Q: What is the target, and where is its site?

A: It is a bacterial P-II family nitrogen regulator. The site is a mostly helical surface mixing glutamates with nonpolar residues, plus the end of the chain.

Q: The target sequence is: MKLFVFICNKPEKMEEILEGFLEVGITGATIIDSLGMGRILATEVPIFAGLRKSFFGAATASNKTIISVIREPEKIQAAYHIIEEACGSLDDPGVGIAFTLPVESVKGLMPETE

The starting design, an 82-residue minibinder, is: TALDVVDRRLSPRARRRFYQVLRDGSRAAADPQADPLLIDTAAMRLRGILRQSGALREMREAFRRLGAPSPPAQRVLSQAVQ

How are variants judged?

A: Every structure and binding effect here is computed by a predictive model, not measured. Each variant is compared with the reference, the best design so far, and replacements are always in the binder.

Q: Binder R17 forms salt bridges with target E23 and E85, I49 rests against E23, and Q52 grazes target L22 and E23. Would R17N/I49V/Q52H likely compromise the binder's hold?

A: Yes, it is predicted to do so severely, and the reference stays. The variant cannot be placed reliably. Losing arginine's charge between two glutamates is a plausible cause, though no replacement is isolated.

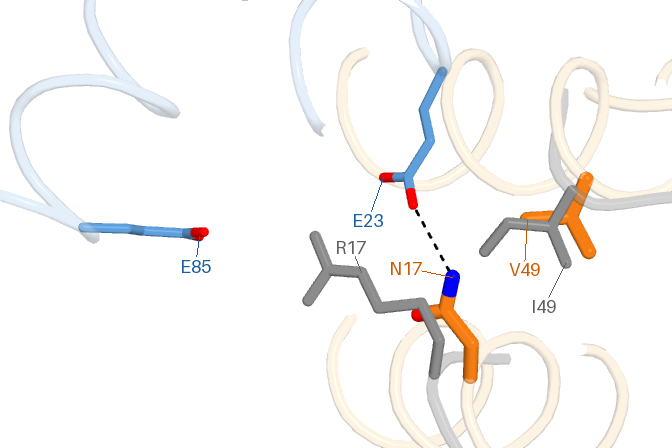
R17N and I49V near target E23 and E85, with old side chains gray, new ones orange and target residues blue. Throughout, dashed lines are the polar contacts of just the one model drawn; only those that persist from model to model count as bonds in the text.

Q: Binder T41 lies against target A78 and H81, and M44 against target V24 and E74. Does R17K/T41V/M44F, which also changes that bridging arginine, reduce affinity?

A: Yes, predicted affinity decreases, so the variant is dropped. Its position is too uncertain to read contacts. Lysine keeps the charge, so reach or shape may matter at one or more of these positions.

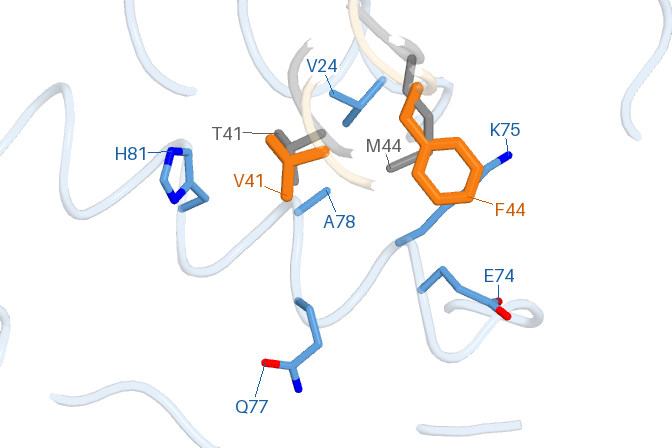
M44F and T41V with target V24, E74, A78 and H81.

Q: Binder T1, in a loop, has no lasting target contact. Does T1S reduce how well the binder holds on?

A: No, the modelled hold is essentially unaffected, and T1 stays. Serine does not engage the target either, which probably explains it.

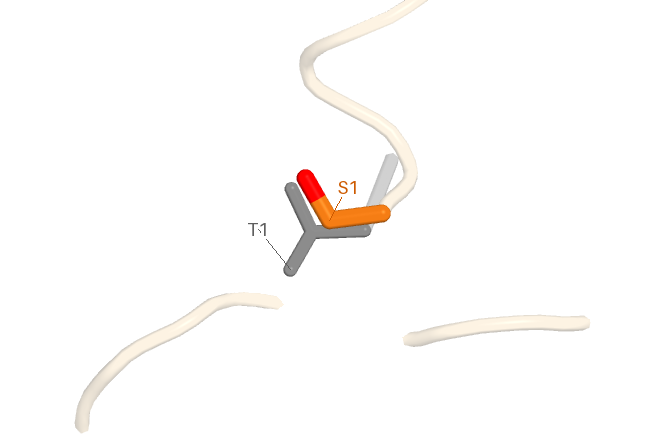
T1S, with no target residue near enough to draw.

Q: Binder L22 and S26, in helix 2, make no regular target contact, while L37, in helix 3, leans on target Q77 and H81. Characterise the binding outcome of L22Y/S26V/L37S.

A: Greatly improved binding is predicted, and this becomes the reference. S37 still meets Q77 and now hydrogen-bonds to H81, while binder R45 gains contact with target I82. A small hydroxyl plausibly suits the histidine. Y22 and V26 stay off the target but might affect the binder's fold, so the credit cannot be assigned.

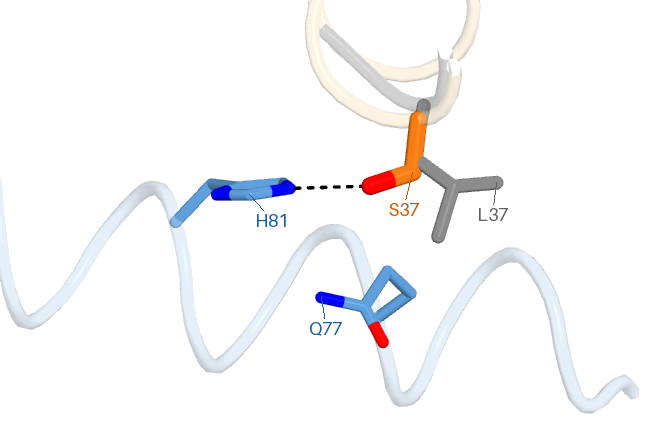
L37S beside target Q77 and H81.

Q: Binder R17 now pairs with target E23, Q20 brushes target E85, and L38 sits against target H81. Would R17V/Q20N/L38F likely compromise the hold?

A: Yes, a weaker hold is expected, and the reference stands. V17 hardly reaches E23, N20 leaves the target, and F38 stays on H81. Binder M44 gains target K75 and A78, but binder R45 loses target I82 and its bridge to E85. The lost charge pairs probably outweigh the added packing.

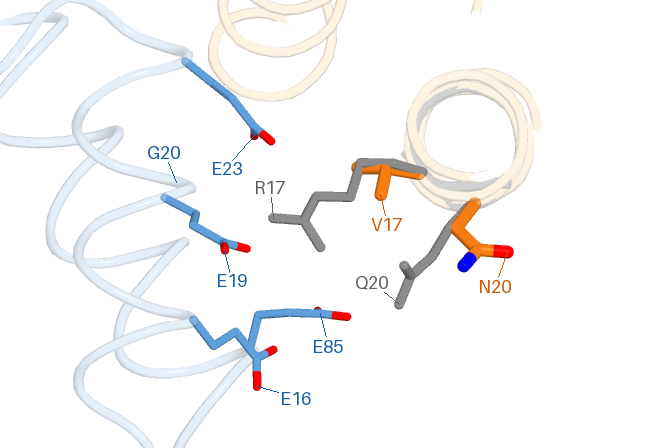
R17V and Q20N near target E19, E23 and E85.

Q: Binder R45 bridges target E23 and E85 and touches target V24 and I82. Binder R51 hydrogen-bonds to the backbone of target E114, and R17 pairs with E23. Does R17K/R45M/R51E reduce affinity?

A: Yes, computed affinity falls sharply, so none is kept. No dependable bound arrangement emerges. Removing one positive charge and reversing another probably suits this acidic surface poorly.

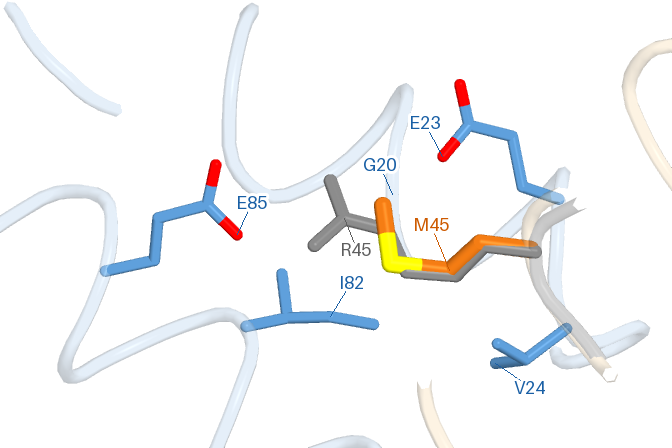
R45M, overlaid on the earlier design's pose, with target E23, V24, I82 and E85.

Q: Binder S37 hydrogen-bonds to target H81, L38 rests on that histidine, and R17 bridges to target E23. Does R17F/S37L/L38M reduce how well the binder holds on?

A: Yes, the predicted hold is much reduced, and the variant is set aside. Its contacts are uncertain, but phenylalanine cannot make the salt bridge, nor leucine the hydrogen bond, which may explain the loss.

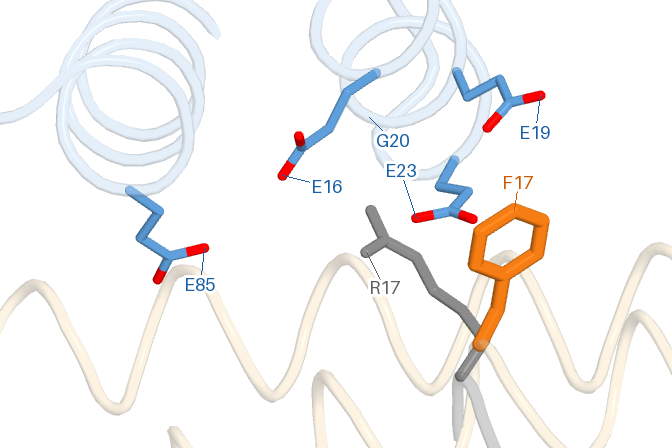
R17F near target E19, E23 and E85.

Q: Binder G48, in helix 3, only skims target E23. Characterise the binding outcome of G48F.

A: Impaired binding is predicted, so the reference keeps glycine. F48 settles against target L22 and E23, but binder R13 loses a salt bridge to target E19, R45 loses target I82, and I49 loses E23. In this setting, the ring seems to cost more than it adds.

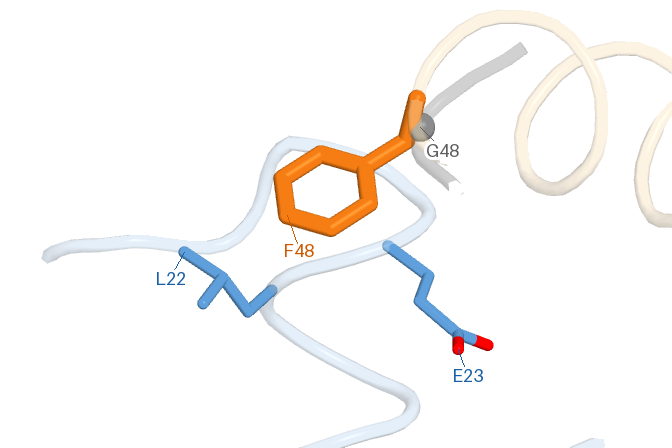
G48F beside target L22 and E23.

Q: Binder S37 touches target Q77 and hydrogen-bonds to H81. Would S37D likely compromise the hold?

A: Yes, a far weaker hold is predicted, and serine stays. Aspartate touches both residues but lacks the hydrogen bond. This lone replacement suggests that the bond matters, although adding negative charge near an acidic target may also hurt.

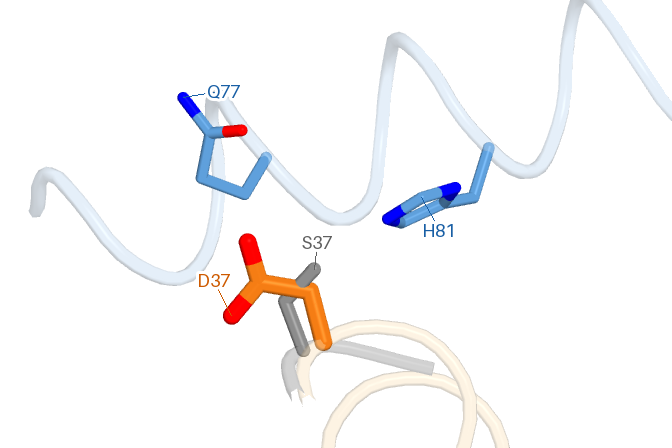
S37D beside target Q77 and H81.

Q: Binder D4, in helix 1, is off the interface, T41 meets target A78 and H81, and M44 meets target V24 and E74. Does D4E/T41L/M44Q reduce affinity?

A: Yes, modelled affinity drops steeply, and the reference is unchanged. With no trustworthy placement, the reasons are tentative: leucine may crowd threonine's space, and polar glutamine may suit V24 less than methionine does.

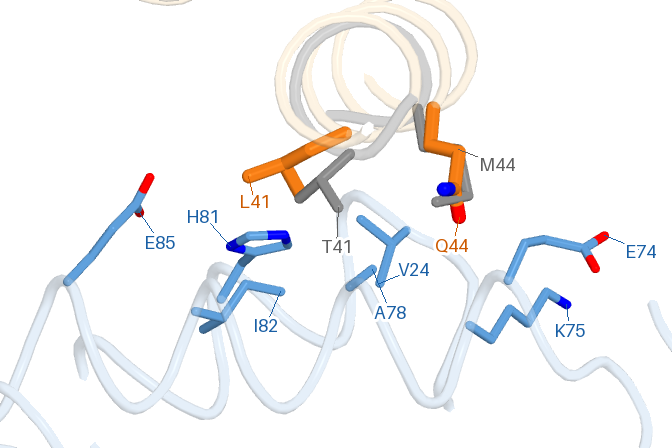
M44Q and T41L with target V24, E74, A78 and H81.

Q: Binder P32 lies in a loop without a consistent target partner. Does P32G loosen the hold?

A: No, the expected hold is about the same, and proline stays. Glycine finds no partner either, so any added flexibility seems to matter little.

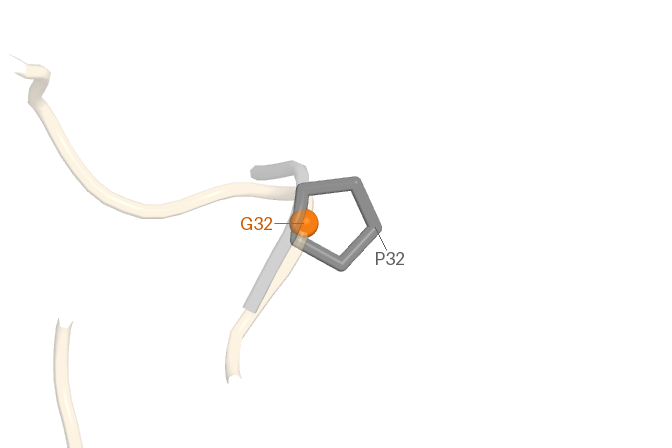
P32G, with no target residue near enough to draw.

Q: Binder D24, in helix 2, sits close to target E85, which is also negative. Characterise the binding outcome of D24R.

A: Improved binding is predicted, making this the reference. R24 lies against E85 and forms a salt bridge with it, while binder R17 gains contact with target E19. Turning repulsion into attraction is the likely reason.

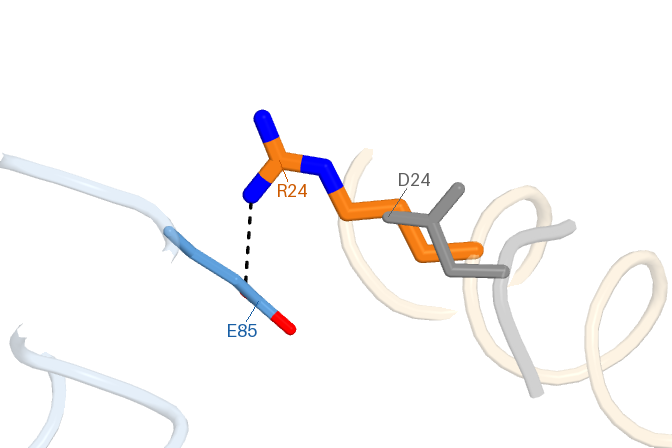
D24R beside target E85.

Q: Binder V21 makes only glancing contact with target E23. Would V21G likely compromise the hold?

A: Unlikely; the predicted hold stays roughly level, and the reference stands. Glycine loses that touch and binder R45 loses target I82, so neither contact appears essential.

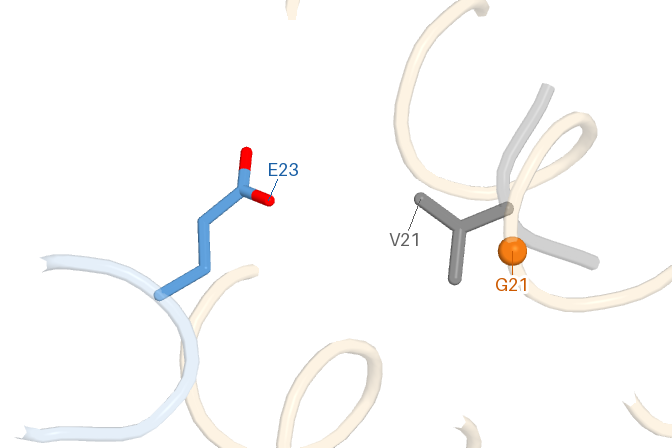
V21G near target E23.

Q: Binder R17 touches target E19 and bridges to E23, T41 meets target A78 and H81, and I49 rests on target E23. Does R17Q/T41V/I49Q reduce affinity?

A: Yes, computed affinity decreases, and none is carried forward. Q17 hydrogen-bonds to E19, Q49 to E23, and V41 keeps threonine's partners. Binder M44 gains target A78, while R45 loses target V24. Neutral hydrogen bonds may not make up for a salt bridge, though T41V could also contribute.

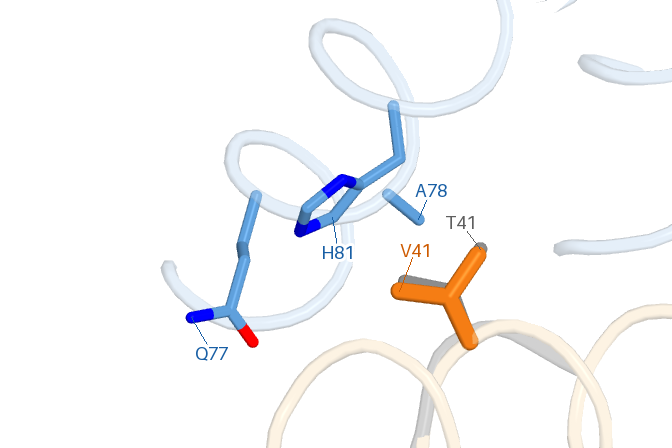
T41V with target Q77, A78 and H81.

Q: Binder V21 and G48 both graze target E23, and binder D40 has no stable contact. Does V21I/D40R/G48F reduce how well the binder holds on?

A: No, the predicted hold becomes firmer, and this is the new reference. I21 still grazes E23, R40 just reaches target E74, and F48 lies against target L22 and E23. Binder R17 and I49 lose packing against E23, and R45 against target I82. G48F alone scored worse in an earlier reference with the same ring contacts, so those do not explain the gain. Reversing the charge near E74 may help, but is not isolated.

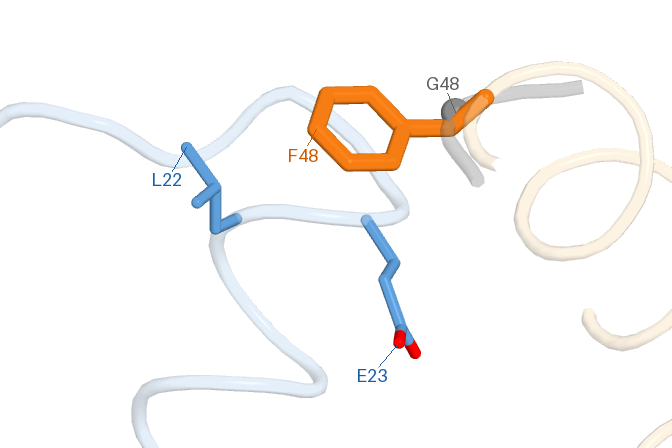
G48F with target L22 and E23.

Q: Binder R9, L66 and Q74, in helices 1, 4 and 5, have no sustained target contact. Characterise the binding outcome of R9L/L66A/Q74G.

A: Severely impaired binding is predicted, so the reference stays. The new residues remain off the target, and binder R45 even regains target I82, so the contacts offer no explanation. Shrinking a leucine and putting glycine in a helix might destabilise the fold.

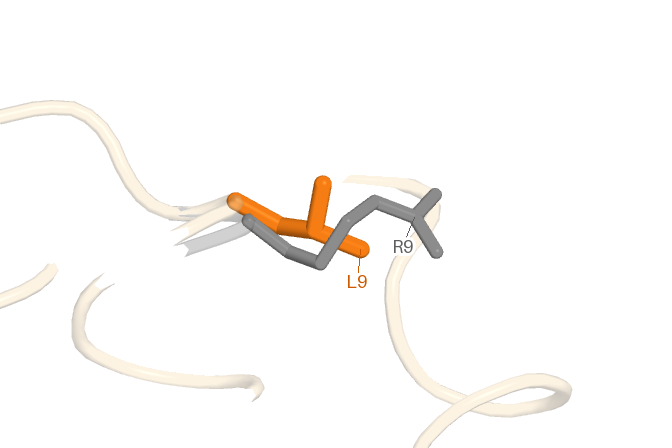
R9L, with no target residue near enough to draw.

Q: Which design is best overall?

A: The one carrying L22Y/S26V/L37S, D24R and V21I/D40R/G48F, which is predicted to bind far better than the start, with a confidently modelled interface.

Its sequence is: TALDVVDRRLSPRARRRFYQIYRRGVRAAADPQADPSLIRTAAMRLRFILRQSGALREMREAFRRLGAPSPPAQRVLSQAVQ

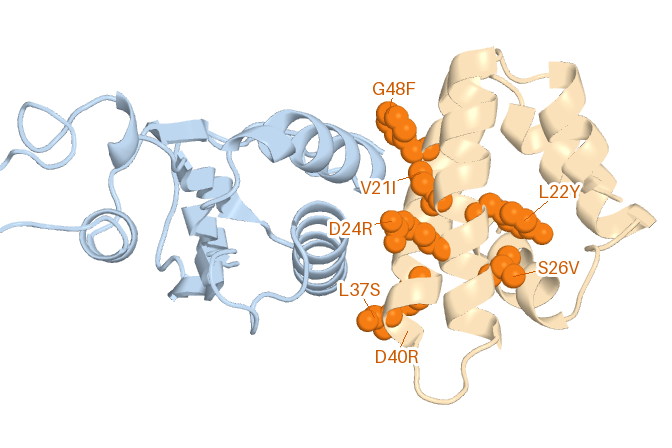
The final complex, with the target pale blue, the binder pale orange and side chains that differ from the start as orange spheres.

Q: What does this target want from a binder?

A: The predictions favor arginines facing its glutamates: binder R17 with target E19 and E23, R24 with target E85, and R45 with target E23 and E85, while R51 reaches the backbone of target E114. Along helix 3, they favor a small hydrogen-bonding serine at 37 for target H81, and moderately sized packing residues: L38 on target H81, T41 on target A78 and H81, and M44 on target V24 and E74. Binder F48 covers target L22 and E23, but is favored only alongside other replacements.

They disfavor aspartate at binder positions 24 and 37. Every variant replacing R17, T41, M44 or R45 also fares worse, though always with several changes at once. Even helical positions away from the target call for care, since changing them can sharply weaken predicted binding.